User: The nanobody covers a helical surface of its target where leucines, alanines and a proline lie among many aspartates and glutamates. The target is a MarR family transcriptional regulator from Acidimicrobiia. Here are the two chains, each numbered sequentially from its first residue.
Target sequence: MAEVDLTLAQYRVLVFVDGVDRPATEVARLLGVSPSTLTSVVDGLCGRDLVQRLSDPADGRRVVLSITDDGRARVARADAAVADRLSGLLARLGPERASAALDGLDLLNEAMDDYLREHFGGRR
Starting nanobody, our first baseline: QVKLEESGGGSVQAGGSLRLSCAASGHTSSGLAMGWFRQVPGKEREGVARIFTKDGNTWYADSVRDRFTISQDNAKNTVYLQMNSLKLEDTAIYYCTLFGFSLGRFFGLKPVWGQGTQVTVSS

In silico complex, binder last:
């Protein structure tokens, strides 16, 4: 329902750097794209002031990508738009089945947290 | 970051009433549902009531249906649990929850939990 003026590639870049600055090379690897493709996506994001390029403190020749306040707001709007659609689907189920669906997802989240704790030192 | 603050707990005699409040602050615009779970020490937590924030539909556990009422004030990002006809078995720590969504997380439908508020029902 809400308008989101982002391509999927742009959104994924923003999410990868939300809360953590990342080297551009790492972001290209996470997206599974060539460096030239990532540069094109990041150029668009920088032109809209959603991401900025910074120098790597450990190596001044490396580019680190950092999300801006506007970039964080854009991610939040995209998430809210999907949440709005999910709310409509939950309404179609009615409260009993919708509550059961959320309980099911909570169980899957618990299983994932247990797995991560066993393998990576997660949290409660 | 989303934070939840519960209030309104305390001690009451069986048959009495309490009203719990939970205020959400931070980025709540992707919230799908708010609600209450409760836990008796040594037992698994259990769902008590849930409200779906956009349409206002409610769900209640069978053990509290017709005695408890959940409601919301969206202008304040706050939900309330009116607990009437309280029984000894309602004694527990009550936790507020919010189910939010984020596309960027693999299992993004994950509840945020409050710190909990004690409800004690005595005879």
């Amino acid at each position: 329902m809400a308008e989101v003026d982002l391509t999927l590639a742009q959104y994924r870049v923003l999410v990868f750097v939300d809360g953590v600055d990342r080297p551009a090379t790492e972001v290209a690897r996470l997206l599974g794209v060539s460096p030239s493709t990532l540069t094109s996506v990041v150029d668009g994001l920088c032109g809209r002031d959603l991401v900025q390029r910074l120098s790597d403190p450990a190596d001044g020749r490396r580019v680190v990508l950092s999300i801006t306040d506007d970039g964080r707001a854009r991610v939040a709007r995209a998430d809210a738009a999907v949440a709005d659609r999910l709310s409509g689907l939950l309404a179609r189920l009615g409260p009993e089945r919708a509550s059961a669906a959320l309980d099911g997802l909570d169980l899957l989240n618990e299983a994932m947290d247990d797995y991560l704790r066993e393998h990576f030192g997660g949290r409660r | 970051q989303v934070k939840l603050e519960e209030s309104g707990g305390g001690s009451v005699q069986a048959g009495g009433s309490l009203r719990l409040s939970c205020a959400a602050s931070g980025h709540t615009s992707s919230g799908l549902a708010m609600g209450w779970f409760r836990q008796v020490p040594g037992k698994e937590r259990e769902g008590v009531a849930r409200i779906f924030t956009k349409d206002g539909n409610t769900w209640y556990a069978d053990s509290v249906r017709d005695r408890f009422t959940i409601s919301q004030d969206n202008a304040k990002n706050t939900v309330y649990l009116q607990m009437n006809s309280l029984k000894l078995e309602d004694t527990a720590i009550y936790y507020c929850t919010l189910f939010g969504f984020s596309l960027g997380r693999f299992f993004g439908l994950k509840p945020v939990w409050g710190q909990g508020t004690q409800v004690t029902v005595s005879s």

Advisor: One caution applies throughout: nothing here has been measured, and the structures and the effects on binding are all computed predictions. In the starting model, CDR2 and CDR3 supply most of the contacts, with CDR1 adding a few.

User: Start with CDR2 and CDR3 together. If we introduced Trp59 to Tyr and Phe101 to His, should we expect the binder to improve?

Advisor: In the baseline, Trp59 packs against target Pro95, Glu96 and Ser99 and hydrogen-bonds to Glu96, while Phe101 packs against Val82 and Leu86. No meaningful change is predicted, so the baseline stays. Tyr59 keeps the packing but loses the hydrogen bond, and His101 rests on Asp79 and Val82 instead. Both replacements are still aromatic, which may be why little is lost.

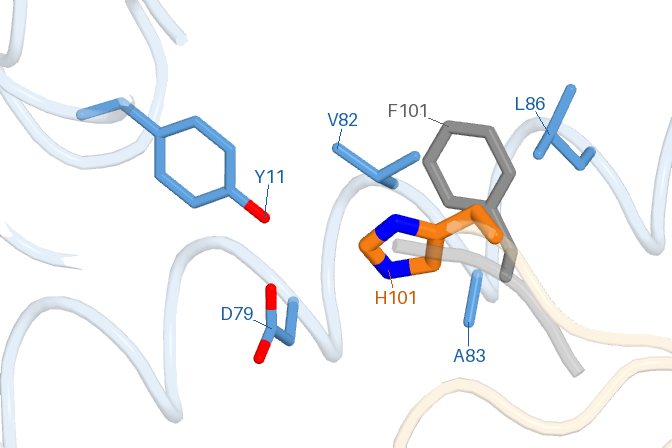
Phe101 to His in close-up, with the old side chain gray, the new one orange and target residues Tyr11, Asp79, Val82, Ala83 and Leu86 blue. Only one of the repeated predictions is pictured each time, with dashes for its possible hydrogen bonds; a bond that most other predictions lack is treated as absent in the text.

User: I'm working through a panel of designs and would value your view: does Lys110 to Thr, late in CDR3, make the binder stick better to the target?

Advisor: Lys110 packs on target Asn109 and forms a salt bridge with Asp113, so there is something to lose. Even so, better binding is predicted, and this design becomes the baseline. Thr110 makes no steady contact of its own, but neighboring Leu109 now also packs on Leu102 and Asp106. That extra packing may outweigh the lost charge pair, though the contacts don't settle it.

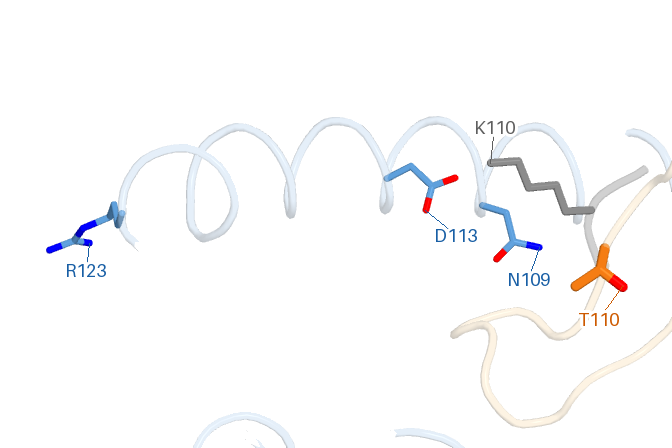
Lys110 to Thr, with target residues Asn109, Asp113 and Arg123.

User: Characterise the binding outcome of Arg50 to Ser with Trp59 to Lys, both in CDR2.

Advisor: Arg50 hydrogen-bonds to the side chain and backbone of target Ser99 and pairs with Asp103. Trp59 has the Pro95, Glu96 and Ser99 contacts described earlier. The predicted outcome is severely impaired binding, and the baseline stays. The model can't place this variant reliably, so there are no new contacts to read. Serine has no charge to offer Asp103, and lysine has no aromatic ring, but the pair can't be separated.

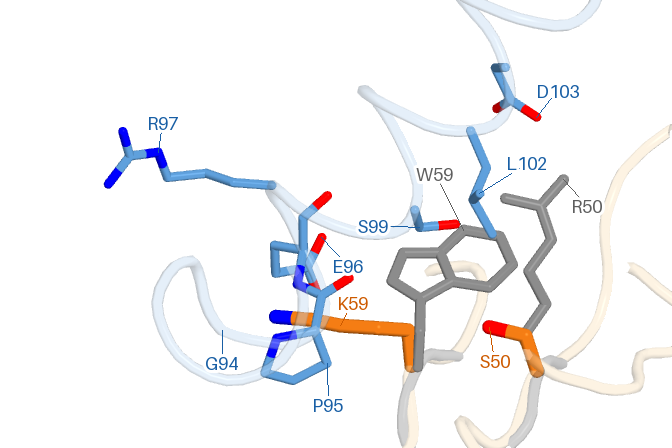
Arg50 to Ser and Trp59 to Lys, the variant laid onto the earlier design's pose, with target residues Gly94, Pro95, Glu96, Arg97, Ser99, Leu102 and Asp103.

User: Back to CDR3. For binding to the target, is the Leu103 to Gly, Gly104 to Ala variant an upgrade or a downgrade?

Advisor: Leu103 packs on target Tyr11 and Val82, and its backbone hydrogen-bonds to Tyr11 and Asp79. Gly104 only grazes Tyr11 and Val15. The prediction is an upgrade, and both substitutions enter the baseline. Gly103 keeps both backbone hydrogen bonds, which need no side chain, and Ala104 lightly touches Val15. That shows how the leucine could be dispensable, but not why binding should improve.

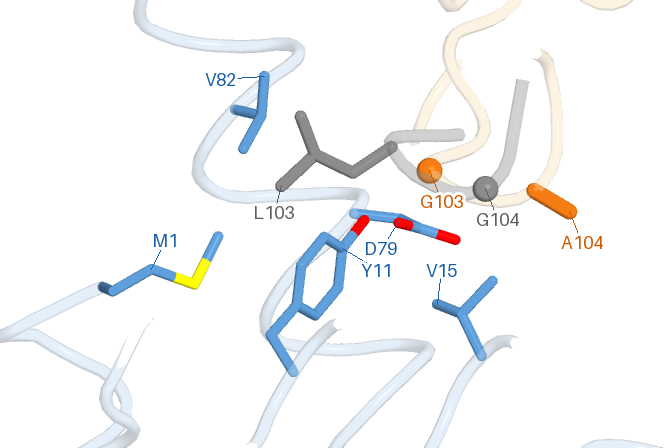
Leu103 to Gly and Gly104 to Ala, with target residues Met1, Tyr11, Val15, Asp79 and Val82.

User: Up, down, or flat: predicted binding after Ser102 to Arg, Arg105 to Ser and Leu109 to Gln?

Advisor: All three are in CDR3. Ser102 has only slight contact with target Asp79. Arg105 packs on Asn109 and pairs with Asp113, and Leu109 packs on Leu102, Leu105 and Asp106 while its backbone bonds to Asn109. Down, by prediction, so the baseline is unchanged. Arg102 gains a salt bridge with Asp18, but Ser105 and Gln109 hold nothing steadily. One new charge pair probably doesn't repay those losses, whose shares remain unknown.

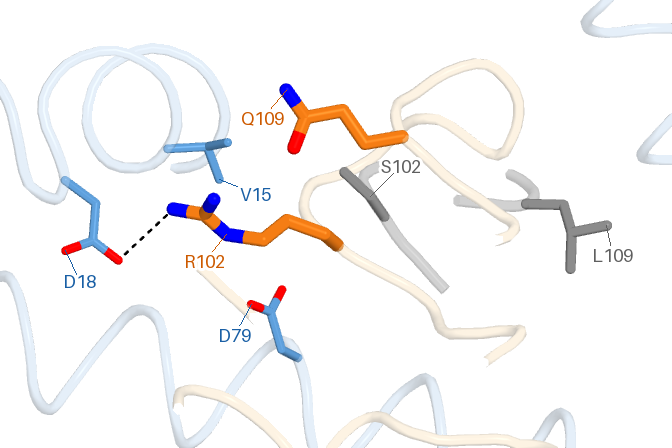
Ser102 to Arg and Leu109 to Gln, the old binder laid onto the new pose, with target residues Val15, Asp18 and Asp79.

User: If we introduced Phe52 to Asn in CDR2 and Arg105 to Ser in CDR3, should we expect improvement?

Advisor: Phe52 packs on target Leu90, Pro95, Ala98, Ser99 and Leu102, and Arg105 has its Asn109 and Asp113 contacts. A decline is predicted, and the baseline stays. Asn52 manages a hydrogen bond to Ser87, and Ser105 barely reaches Asn109. A small polar side chain is a likely poor substitute for a ring on this largely greasy patch, though losing Arg105 may also contribute.

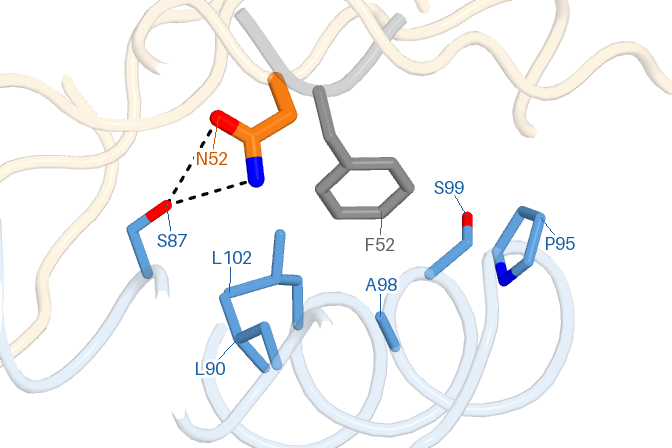
Phe52 to Asn, with target residues Ser87, Leu90, Pro95, Ala98, Ser99 and Leu102.

User: Another from the panel: does Phe52 to Ala with Asp55 to Val make the binder stick better?

Advisor: Phe52 has the same broad packing as before, and Asp55 packs on target Ala91. Weaker binding is predicted, and the baseline stays. Ala52 makes no steady contact, whereas Val55 still packs on Ala91. Nearby, Asn57 loses Pro95 while Lys54 packs on Ala83 and Asp84. Alanine is probably too small to fill in for phenylalanine, but the paired change prevents a firm assignment.

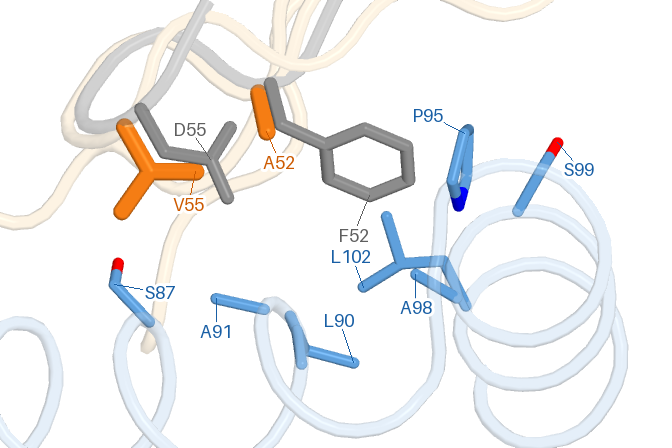
Phe52 to Ala and Asp55 to Val, with target residues Ser87, Leu90, Ala91, Pro95, Ala98, Ser99 and Leu102.

User: Characterise the outcome of Gly103 to Ser with Arg105 to Tyr.

Advisor: Gly103 offers backbone hydrogen bonds to target Tyr11 and Asp79, and Arg105 packs on Asn109 and pairs with Asp113. Impaired binding is predicted, so the baseline holds. Ser103 actually gains contacts: its side chain bonds to Tyr11 and Asp79 and packs on Tyr11 and Val15. Tyr105 only brushes Arg123. Tyrosine can't replace arginine's charge opposite Asp113, which may explain the loss, but the two changes came together.

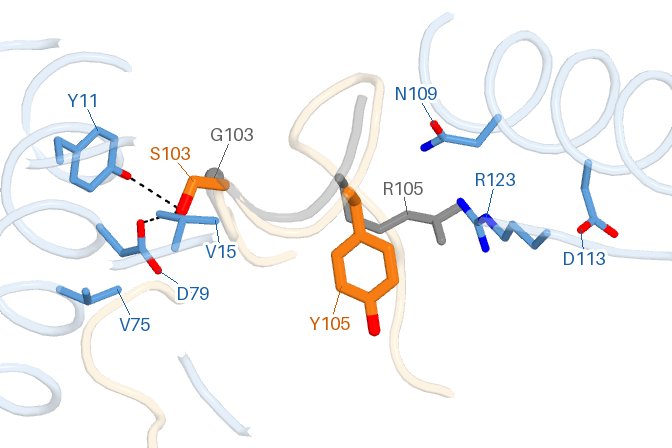
Gly103 to Ser and Arg105 to Tyr, with target residues Tyr11, Val15, Val75, Asp79, Asn109, Asp113 and Arg123.

User: Is the Phe52 to Gly, Phe106 to Leu variant an upgrade or a downgrade?

Advisor: Phe52 still covers its patch from Leu90 to Leu102, and Phe106 in CDR3 packs on target Met112. A downgrade is predicted, and the baseline remains. Gly52 has no steady contact, while Leu106 keeps Met112. With no side chain at 52, the greasy contact is gone. That is the likelier cause, though not an isolated one.

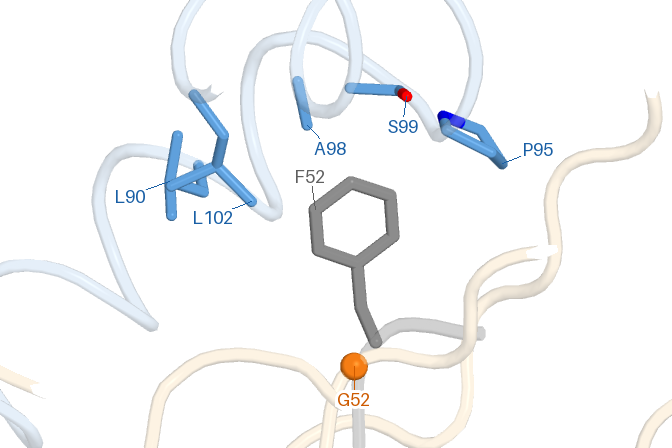
Phe52 to Gly, with target residues Leu90, Pro95, Ala98, Ser99 and Leu102.

User: Up, down, or flat: Leu32 to Phe in CDR1 plus Ser102 to His in CDR3?

Advisor: Leu32 packs on target Ala83, Leu86 and Leu90, and Ser102 lightly touches Asp79. Down, the model predicts, and the baseline stays. Phe32 trades Leu86 for Leu102, and His102 does no more than the serine did. Elsewhere, the Gly103 backbone bond to Tyr11 disappears, as does Asp55's packing on Ala91. The bulkier ring may disturb its neighbors, but the contacts don't prove it.

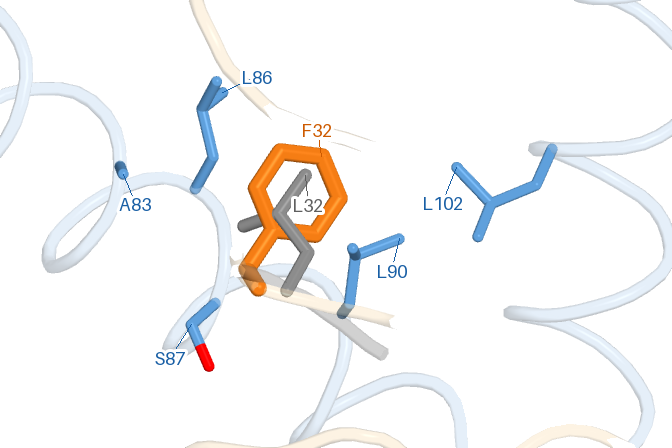
Leu32 to Phe, with target residues Ala83, Leu86, Ser87, Leu90 and Leu102.

User: If we introduced Asn57 to Ile and Gly103 to Val, should we expect the binder to improve?

Advisor: Asn57, in CDR2, packs on target Pro95, and Gly103 supplies its two backbone hydrogen bonds. No meaningful change is expected, so the baseline stands. Ile57 adds packing on Ala91, and Val103 packs on Tyr11 and Val15. Against that, the backbone bond to Tyr11 is lost, and Phe52 lets go of Pro95. The added greasy contact and these losses may roughly cancel.

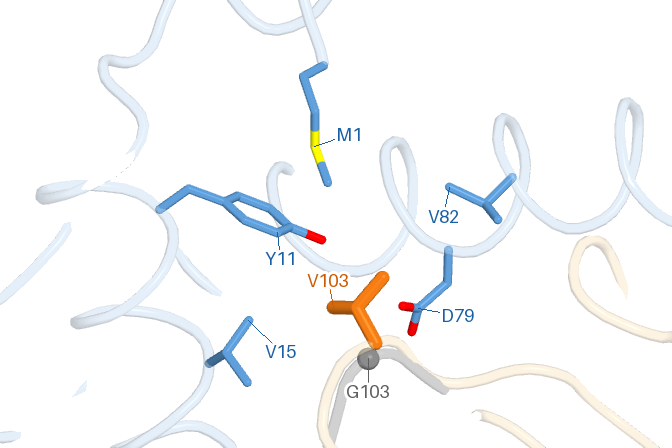
Gly103 to Val, with target residues Met1, Tyr11, Val15, Asp79 and Val82.

User: Now a single substitution in CDR3: does Phe99 to His improve binding?

Advisor: Phe99 packs on target Asp106. Binding is predicted to stay roughly where it was, and the baseline is kept. His99 hydrogen-bonds to Asp106 instead of packing on it. A polar ring suits an acidic neighbor, so one kind of contact may simply replace the other.

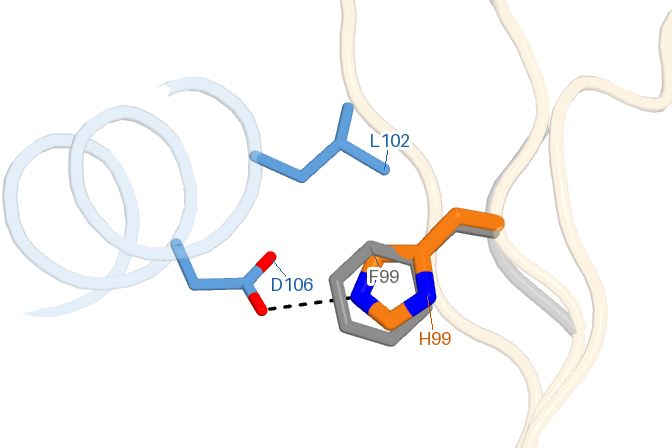
Phe99 to His, with target residues Leu102 and Asp106.

User: Characterise the outcome of Ser102 to Pro with Arg105 to Glu.

Advisor: Ser102 barely meets target Asp79, while Arg105 packs on Asn109 and pairs with Asp113. Severely impaired binding is predicted, and the baseline stays. No reliable placement emerges, so no new contacts can be described. Glutamate would put a negative charge where arginine had faced a negative aspartate, a plausible cause, but proline's effect can't be excluded.

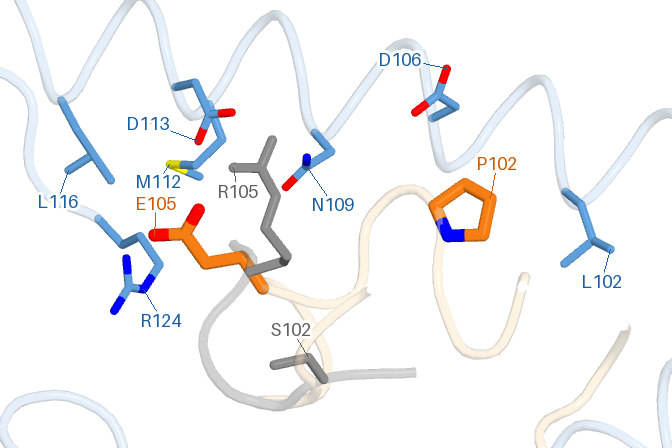
Ser102 to Pro and Arg105 to Glu, with target residues Leu102, Asp106, Asn109, Met112, Asp113, Leu116 and Arg124.

User: And Arg50 to Tyr with Phe101 to Pro: upgrade or downgrade?

Advisor: Arg50 bonds to target Ser99, packs on Leu102 and pairs with Asp103. Phe101 now packs on Asp79, Val82, Ala83 and Leu86. A large downgrade is predicted, leaving the baseline in place. Again the model finds no trustworthy placement. Tyrosine lacks the positive charge for Asp103 and proline lacks an aromatic ring; either loss, or both, could matter.

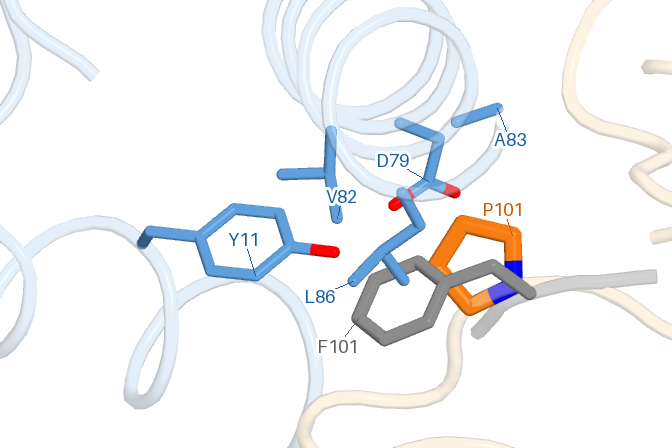
Phe101 to Pro, with target residues Tyr11, Asp79, Val82, Ala83 and Leu86.

User: Up, down, or flat: Phe99 to His again, now with Leu109 to Val?

Advisor: Phe99 packs on target Asp106; Leu109 packs on Leu102, Leu105 and Asp106, with a backbone bond to Asn109. Up, by prediction, and both substitutions join the baseline. His99 packs on Leu102 and Asp106 and hydrogen-bonds to the latter. Val109 keeps Leu105 and the backbone bond. Since Phe99 to His alone was flat, the gain probably depends on Val109, by itself or in combination.

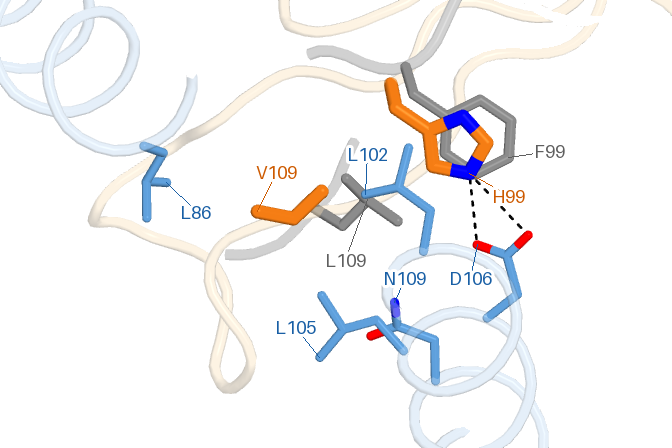
Phe99 to His and Leu109 to Val, with target residues Leu86, Leu102, Leu105, Asp106 and Asn109.

User: If we introduced Leu32 to Ile, Phe106 to Pro and Thr110 to Tyr, should we expect improvement?

Advisor: Leu32 packs on target Ala83, Leu86 and Leu90, Phe106 packs on Met112, and Thr110 just touches Asn109. Improvement is predicted, and all three are carried forward. Ile32 keeps Ala83 and Leu86, Pro106 keeps Met112, and Tyr110 still only skims Asn109. Phe52 loses Leu90. The contacts don't explain the gain, and no single substitution can claim it.

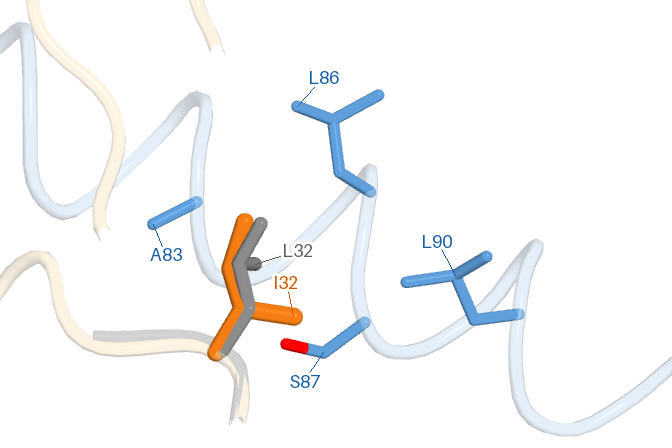
Leu32 to Ile, with target residues Ala83, Leu86, Ser87 and Leu90.

User: Which design finishes as the overall best?

Advisor: That last one, predicted to bind far better than the starting nanobody. It carries Ile32, His99, Gly103, Ala104, Pro106, Val109 and Tyr110.
Final nanobody: QVKLEESGGGSVQAGGSLRLSCAASGHTSSGIAMGWFRQVPGKEREGVARIFTKDGNTWYADSVRDRFTISQDNAKNTVYLQMNSLKLEDTAIYYCTLHGFSGARPFGVYPVWGQGTQVTVSS

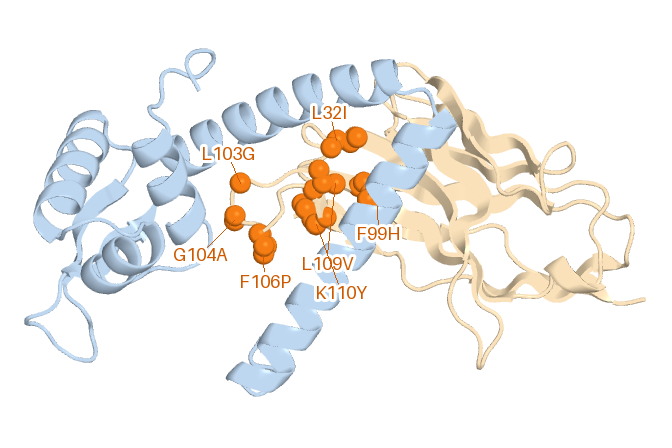
The whole final complex, target pale blue and binder pale orange, with side chains that differ from the start shown as orange spheres.

User: So what does this target want from a binder?

Advisor: The predictions favor a large aromatic at 52, over Pro95, Ala98, Ser99 and Leu102: Asn, Ala and Gly all appear in weaker designs, though always with a partner change. They favor arginine at 50, for Ser99 and Asp103; both designs that replace it fare far worse, again with partners. Arginine at 105 also looks worth keeping, since every design without it declines, although its contact with Asp113 is absent from the final model.

Elsewhere there is more freedom. Position 32 seems to prefer a compact greasy side chain, and 109 a greasy one, with valine in a better design and glutamine in a worse one. Position 99 accepts histidine beside Asp106, and 110 does not need lysine. At 103, glycine's backbone bonds to Tyr11 and Asp79 appear sufficient; valine came out flat, and serine's extra contacts brought no visible gain. An aromatic at 59 and 101 looks the safer choice.

What to avoid, on these predictions, is shrinking Phe52, giving up the positive charge at 50, or placing a negative charge at 105 on this acidic surface.